Changing a nanobody against a Paenibacillus leucine-rich repeat protein

The target, a leucine-rich repeat domain-containing protein from Paenibacillus (possibly one domain of it): MKFKIKLLSLAFLGITAISISTAHAETTKLVEDPNLEVAIRDVLQKYSGDITVEDLEKLDTLYQTRKDIKVSSLKGLEYATNLYSLYFANNNISDVSPIANLPKLTKLALGSNKIKDISSLGALPSLTDLSVNHNDIEDVSVLSRSPKLQLLSINHNKIKDISKLGNLKDITFLNIEENQISDISSISSYKSLDRLMANDN

The starting nanobody, numbered sequentially along its chain: QVQLVESGGGLVQAGGSLRLSCTASGRSLFDYALAWFRQAPGKEREFLATVRWPNGITYYMDSVKGRFTISRDKGKNTVYLQMDSLKPEDTAVYYCTAKNLLLDDEEYWGQGTQVTVSS

Co-folded model of the target and the binder:
Amino acid sequence: MKFKIKLLSLAFLGITAISISTAHAETTKLVEDPNLEVAIRDVLQKYSGDITVEDLEKLDTLYQTRKDIKVSSLKGLEYATNLYSLYFANNNISDVSPIANLPKLTKLALGSNKIKDISSLGALPSLTDLSVNHNDIEDVSVLSRSPKLQLLSINHNKIKDISKLGNLKDITFLNIEENQISDISSISSYKSLDRLMANDN
Amino acid sequence: QVQLVESGGGLVQAGGSLRLSCTASGRSLFDYALAWFRQAPGKEREFLATVRWPNGITYYMDSVKGRFTISRDKGKNTVYLQMDSLKPEDTAVYYCTAKNLLLDDEEYWGQGTQVTVSS
């Protein structure tokens, strides 16, 4: 459907300026990134018509479904109010605000993206597992608002101060390797901690 | 901490079928993608197919698409590779792998199972 239609369109056009894709660019779409749209359509098995709010509400787990494309924008996922798990490592994401207030979001993997600023995250009341490794993050203080964190992977960032994580009483796994952290004394209060990875700071 | 055990390999005639199984233990697979690789003698390991454990979404390399089917059974903690229309070129050791979707630096491998396709 999607890929074969593009080839047929090229065969008929005397100019490349006229396509159904150009007409869609003039309308407001809930999901503007075509690479995010592909992942949503693959998960929902919906390959025709517009992606609706009702469609987005059906998402409980969303994954990178194609190896050869990169997602750059999460816009539209603010309507995915039933999303439990989001796994978009190895993409081009920089803005996490669309997922900032998702009430059921429990597992979030955004490693190897273009993220510098996570302060736009709200309180994620259900979040237990977070990986934002291999980004450019400096300030993790917003994560103190996710009191249920059990697994946190923030390795390969630019973090200097982890005392601002607060008291993560349920945390069992913490990876802070490859940052610029000089003082890890705050982690002595993490009584549930089973595994700590802290090399190269 | 994830242990993977492959089974179902063996000798099969060209045009035949085999079903490989890979049973996982040690941790919940909720956060994992399971995959099959193979390695023929003297060649590098070749990725074949993957399935996302939580929702069952699959991806296949073109070389096996249409002939091989990856699937999983959550109740048995098992991933399968159904291999149909087998060719002598499919002769290899087949490996099951598990990659953590959340912790992208955690990857586990089984010991492999031999598949031999005779002409």

None of these binders was made or tested, and all structures and binding effects are predictions.

The first trial put leucine in place of the binder's Asn55 and tyrosine in place of its Glu106. Predicted binding was reduced. Asn55, in CDR2, had rested against the target's Tyr63, and Glu106, in CDR3, had formed a salt bridge with target Arg195, which tyrosine cannot do. The variant could not be placed reliably, and the starting design remained the template.

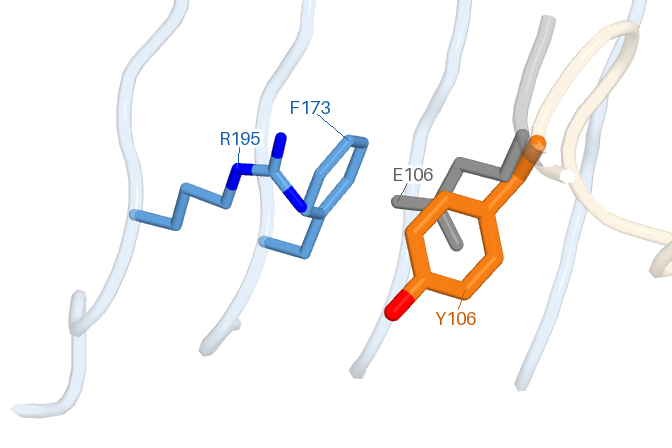
Tyrosine in place of Glu106, overlaid on the earlier pose near target Phe173 and Arg195, with the old side chain gray, the new one orange and target residues blue. Here and below, any dashes link polar atoms that lie close in one sampled model; the description keeps to bonds found in a majority of the models.

Trial 2 brought tyrosine in place of Arg52, arginine in place of Ile57 and glutamate in place of Asp105. Predicted affinity increased. Arg52 had met the target's Tyr63 and Gln64 backbone, whereas tyrosine lay against Thr61, Tyr63 and Tyr87, hydrogen bonding to the last. Position 57 traded target Val43 for a salt bridge with Asp60. Asp105 had only grazed target Asn175, but the longer glutamate hydrogen bonded to His134 and Asn155. Any of these could have helped, and all entered the template.

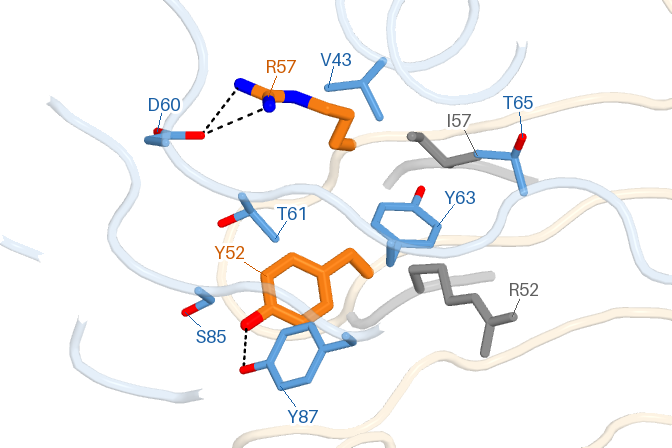
Tyrosine in place of Arg52 and arginine in place of Ile57, with target Val43, Asp60, Thr61, Tyr63 and Tyr87.

Next came leucine in place of Phe30, aspartate in place of Leu102 and aspartate in place of Glu105. Computed binding went down sharply. No dependable pose emerged, but Phe30, in CDR1, had leaned on the target's Lys107, and Leu102 on Tyr87 and Asp129. A new negative charge beside Asp129 may have been repelled, and shortening Glu105 may have cost its hydrogen bonds.

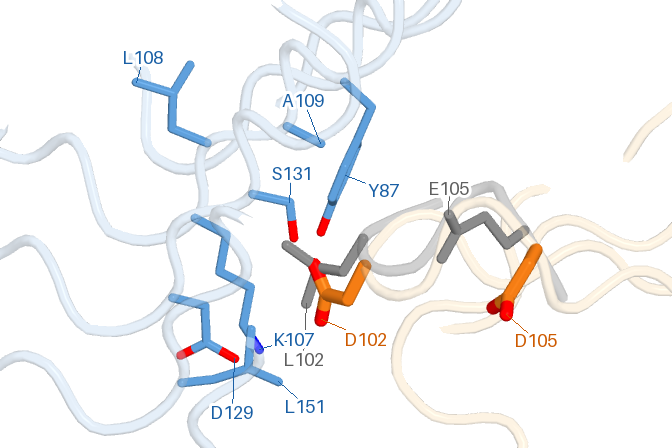
Aspartate in place of Leu102 and Glu105, overlaid on the earlier pose near target Tyr87, Asp129 and Ser131.

With glutamine in place of Asp31, leucine in place of Tyr59 and aspartate in place of Glu105, the fourth variant was less likely to bind, by the model. Neutral glutamine still touched the target's Lys107 but lacked Asp31's salt bridge to it and hydrogen bond to Tyr87. Leucine gave up Tyr59's hydrogen bond to target Arg66, and Asp105 made no lasting contact. The cost could not be assigned among these polar losses.

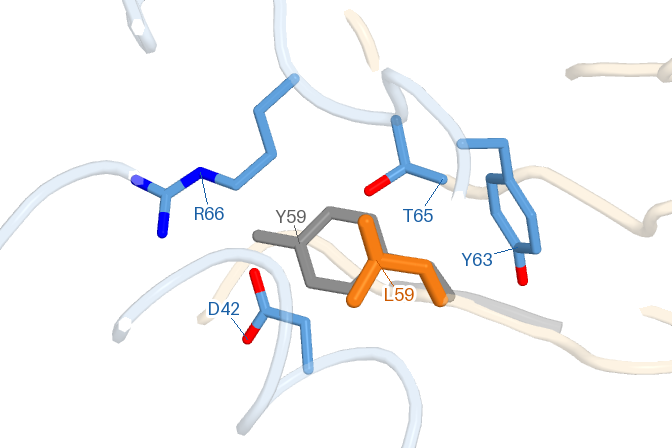
Leucine in place of Tyr59, with target Asp42, Thr65 and Arg66.

Trial 5 made a single change, glutamate in place of Tyr52, and predicted affinity decreased. Of the target's Thr61, Tyr63 and Tyr87, glutamate reached only Tyr63. The pose shifted, and the binder's Tyr59 lost its hold on target Asp42 and Arg66. This partly aromatic patch seems better served by a broad ring than by a charged chain.

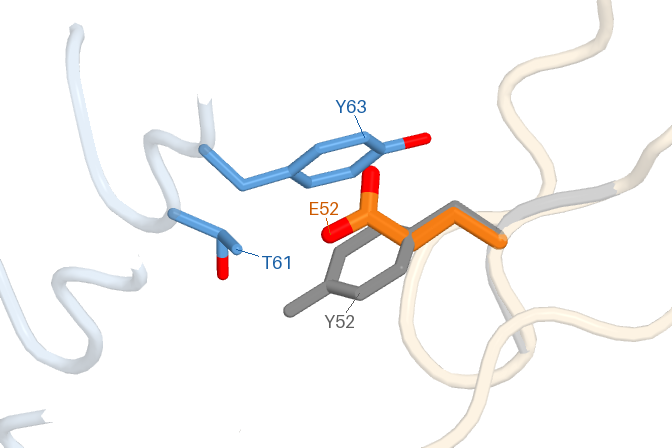
Glutamate in place of Tyr52 near target Thr61 and Tyr63, with the old binder overlaid on the new pose.

Asparagine in place of Phe30, the sixth trial, improved predicted binding. The ring had lain against the target's Lys107, while asparagine had no persistent partner. Elsewhere, the binder's Thr50 came to rest on target Thr65. The contacts do not readily explain the gain, though the ring was evidently dispensable. Asn30 joined the template.

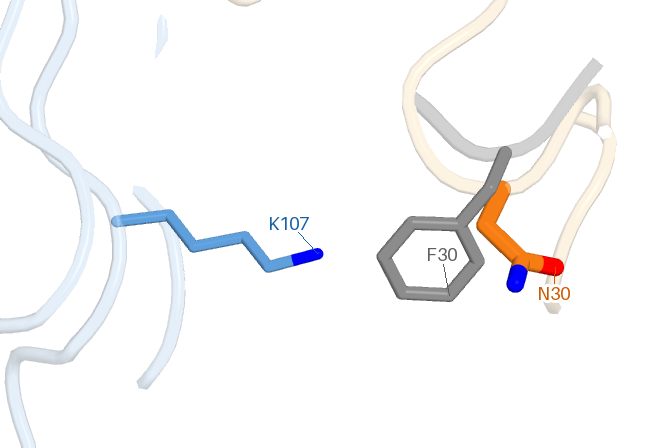
Asparagine in place of Phe30, beside target Lys107.

Trial 7 combined glutamate in place of Asp31, glutamate in place of Lys99 and isoleucine in place of Leu102. Computed binding went down. Glu31 kept the salt bridge to target Lys107 but lost the hydrogen bond to Tyr87. In CDR3, Glu99 paired with target Lys67, where lysine had found no partner. Isoleucine exchanged contact with target Leu151 for Ala109, so its branching may have fitted less well, though it was not tried alone.

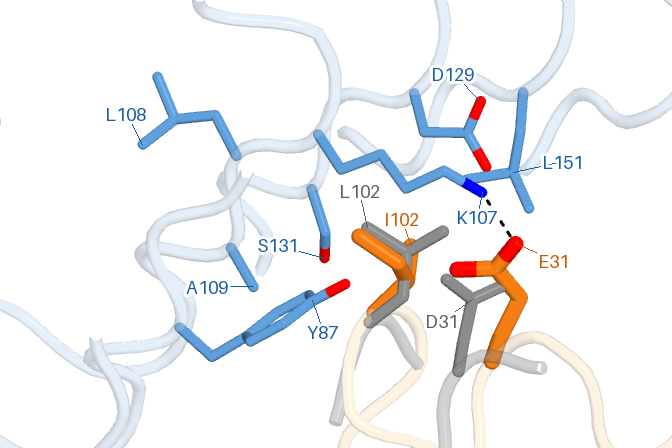
Isoleucine in place of Leu102 and glutamate in place of Asp31, with target Tyr87, Lys107, Ala109 and Leu151.

The eighth trial put threonine in place of both Tyr59 and Glu105, and predicted binding was reduced. Tyr59 had touched the target's Asp42, Thr65 and Arg66, and Glu105 its His134 and Asn155. Neither threonine held a contact. The binder's Leu103 and Asp104 also let go of target Phe173 and Asn133, respectively, suggesting that CDR3 had loosened.

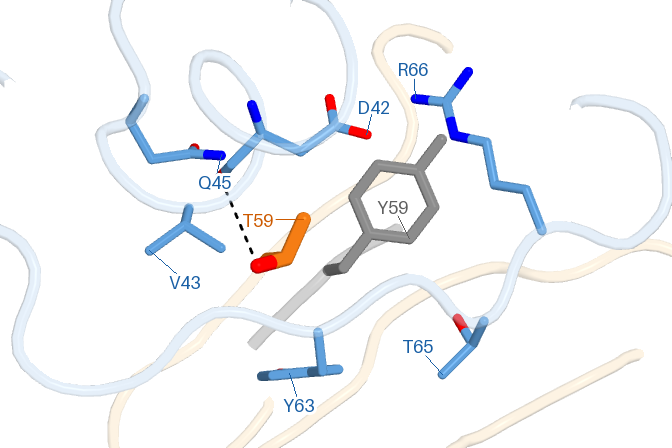
Threonine in place of Tyr59, with target Asp42, Thr65 and Arg66.

Serine in place of Arg27, glycine in place of Asp31 and arginine in place of Tyr52 made the ninth variant much less likely to bind, by the model. Its position on the target was uncertain. Serine removed a positive charge from beside target Arg195, but any relief was presumably outweighed by losing Asp31's salt bridge to target Lys107 and the ring at 52.

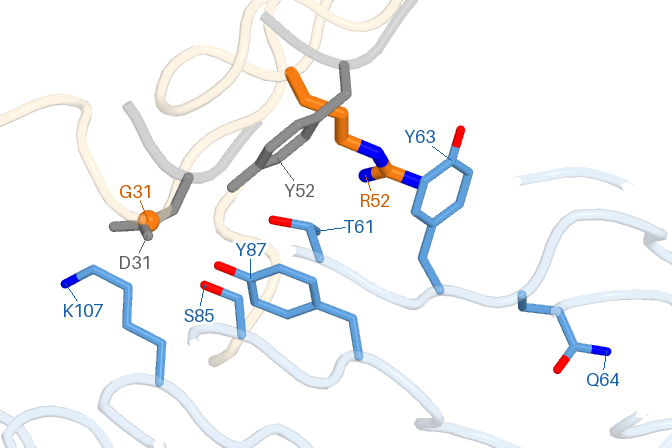
Arginine in place of Tyr52 and glycine in place of Asp31, with target Tyr63, Tyr87 and Lys107.

Trial 10 altered CDR3 with asparagine in place of Leu101, phenylalanine in place of Leu103 and serine in place of Glu105. Predicted affinity decreased steeply. Leu101 had sat against the target's Tyr87, and Leu103 against Leu151 and Phe173. Making one polar and the other bulkier, while shortening Glu105, may have spoiled the loop's fit, but there was no trustworthy pose to inspect.

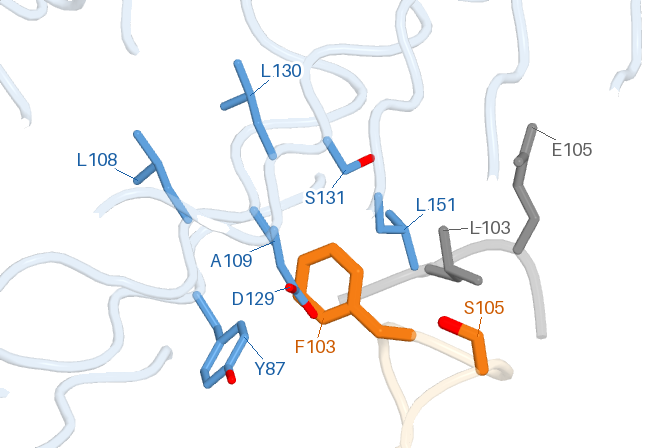
Phenylalanine in place of Leu103 and serine in place of Glu105, with target Tyr87, Ser131 and Leu151.

Computed binding also went down in trial 11, with glycine in place of Asp31 and isoleucine in place of Leu103. Glycine, having no side chain, lost the salt bridge to the target's Lys107 and only brushed Tyr87. Isoleucine kept target Phe173 but missed Leu151. Either loss could account for the result.

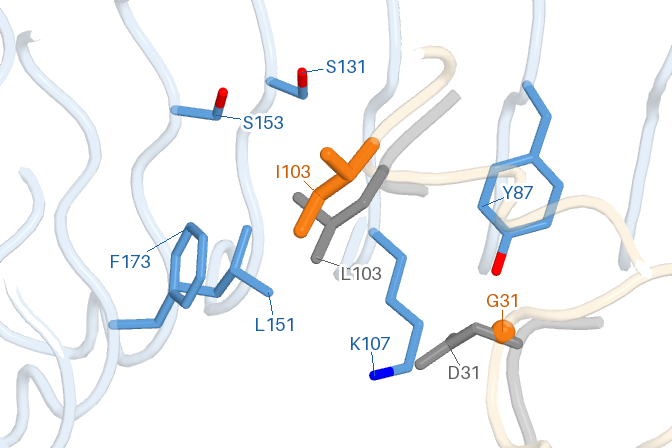
Isoleucine in place of Leu103 and glycine in place of Asp31, with target Lys107, Leu151 and Phe173.

Trial 12 put glutamate in place of Asp31 on its own, and predicted binding was essentially unchanged. The salt bridge to target Lys107 survived, while the binder's positions 31 and 52 both lost their hydrogen bonds to target Tyr87. With new contacts forming elsewhere, those bonds appeared expendable. The template kept Asp31.

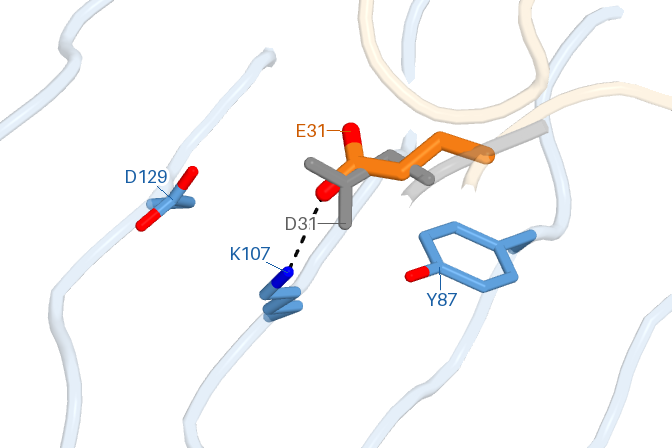
Glutamate in place of Asp31, with target Tyr87, Lys107 and Asp129.

Aspartate in place of Leu103 was the only change in trial 13, and computed binding fell a long way. Leucine's contacts with the target's Leu151 and Phe173 gave way to a faint touch on Asn133, and the binder's Glu105 lost its hydrogen bond to target Asn155. A carboxylate is costly to strip of water, which probably made it a poor partner for this hydrophobic patch.

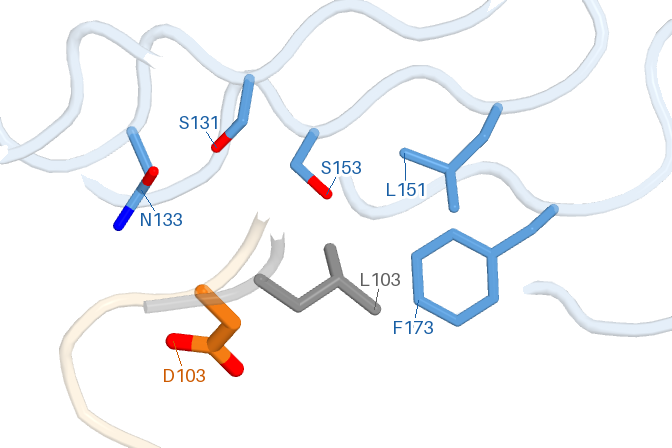
Aspartate in place of Leu103, with target Asn133, Leu151 and Phe173.

Trial 14 introduced isoleucine in place of Ala33, alanine in place of Tyr59 and glutamate in place of Lys99. This variant was more likely to bind, by the model. Isoleucine, in CDR1, reached the target's Tyr63, which alanine had not. Glu99 formed a salt bridge with target Lys67 and a hydrogen bond with Asn90. Ala59 kept target Asp42 and Thr65 but released Arg66, and the framework's Phe47 settled against Arg66 and Lys67, perhaps using the freed space. Glu99 had also appeared in the unsuccessful seventh trial, so the credit stayed with the combination, which became the template.

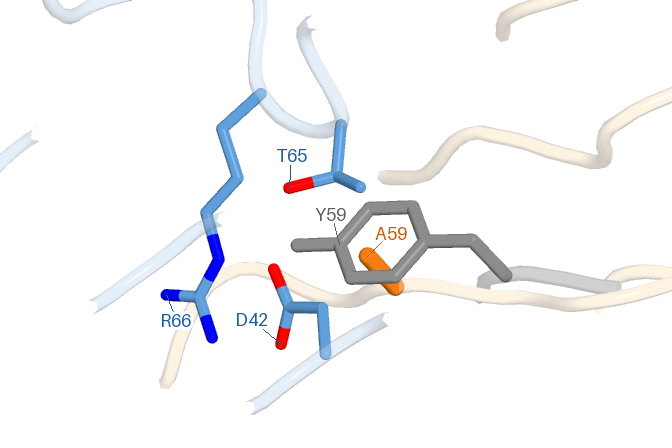
Alanine in place of Tyr59, with target Asp42, Thr65 and Arg66.

Serine in place of Leu101, glutamine in place of Leu102 and tyrosine in place of Asp104 reduced predicted binding in trial 15. Serine retained the target's Tyr87 but lost Tyr63. Glutamine only skimmed its surroundings, without Leu102's packing on target Tyr87 and Asp129 or its backbone hydrogen bond to Ser131. Tyrosine touched target Gly111 and Asn133 but lacked Asp104's hydrogen bond to the latter. The loss of hydrophobic packing is a plausible cause.

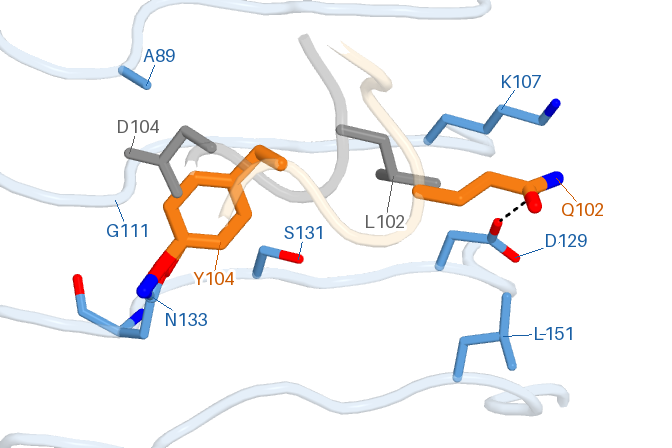
Tyrosine in place of Asp104 and glutamine in place of Leu102, with target Gly111, Asp129, Ser131 and Asn133.

Trial 16 paired glutamate in place of Asp31 with alanine in place of Asp104, and predicted affinity increased. Position 31 kept its salt bridge to target Lys107. Alanine gave up the hydrogen bond to target Asn133 and lightly touched Ala89 and Asn90, while the binder's Leu102 regained target Leu151. Since Glu31 alone had been neutral on an earlier template, the smaller residue at 104 may have let CDR3 settle, though it was not tested separately. Both changes were kept.

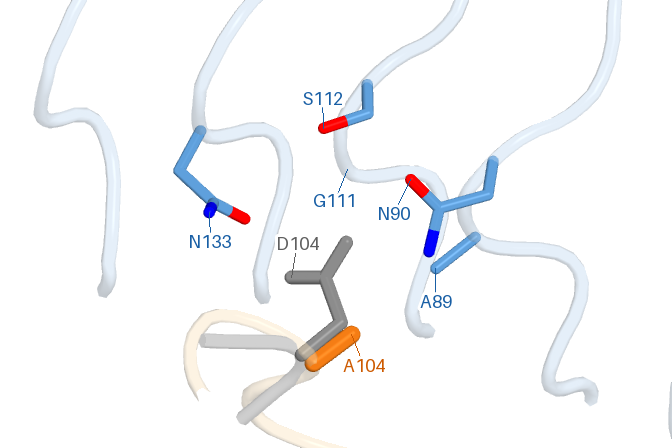
Alanine in place of Asp104, with target Ala89, Asn90 and Asn133.

That variant was the best overall, with a confidently modelled interface and far better predicted binding than the start: QVQLVESGGGLVQAGGSLRLSCTASGRSLNEYILAWFRQAPGKEREFLATVYWPNGRTAYMDSVKGRFTISRDKGKNTVYLQMDSLKPEDTAVYYCTAENLLLAEEEYWGQGTQVTVSS

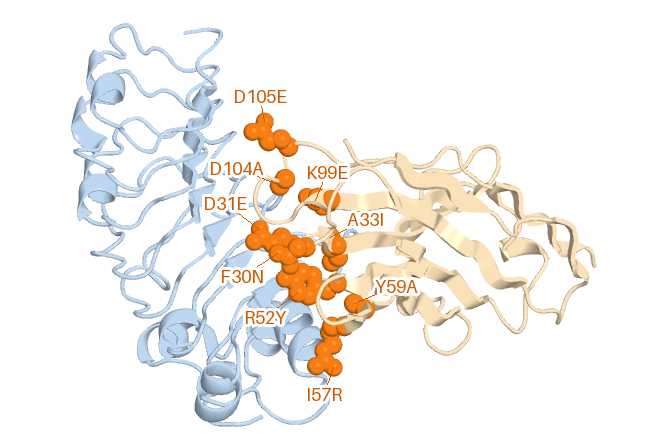
The final complex, with the target pale blue, the binder pale orange and side chains that differ from the start as orange spheres.

Against this target, the predictions favor leucines at binder positions 101 to 103, covering the target's Tyr63, Tyr87 and Leu151, and tyrosine at 52 against target Thr61 and Tyr63. They also favor acidic side chains facing the target's lysines: aspartate or glutamate at 31 for Lys107, and glutamate at 99 for Lys67, which the binder's Glu107 also reached. Glutamate at 105 seems to have the length needed for target Asn155. Asparagine was preferred to phenylalanine at 30, while Ile33, Arg57, Ala59 and Ala104 were supported only in combination.

The clearest things to avoid, by the model, are aspartate at 103 and glutamate at 52, each of which lowered computed binding on its own. Removing the charge at 31, shortening Glu105 and replacing the CDR3 leucines, even with isoleucine, also went with weaker predicted binding when tried alongside other changes.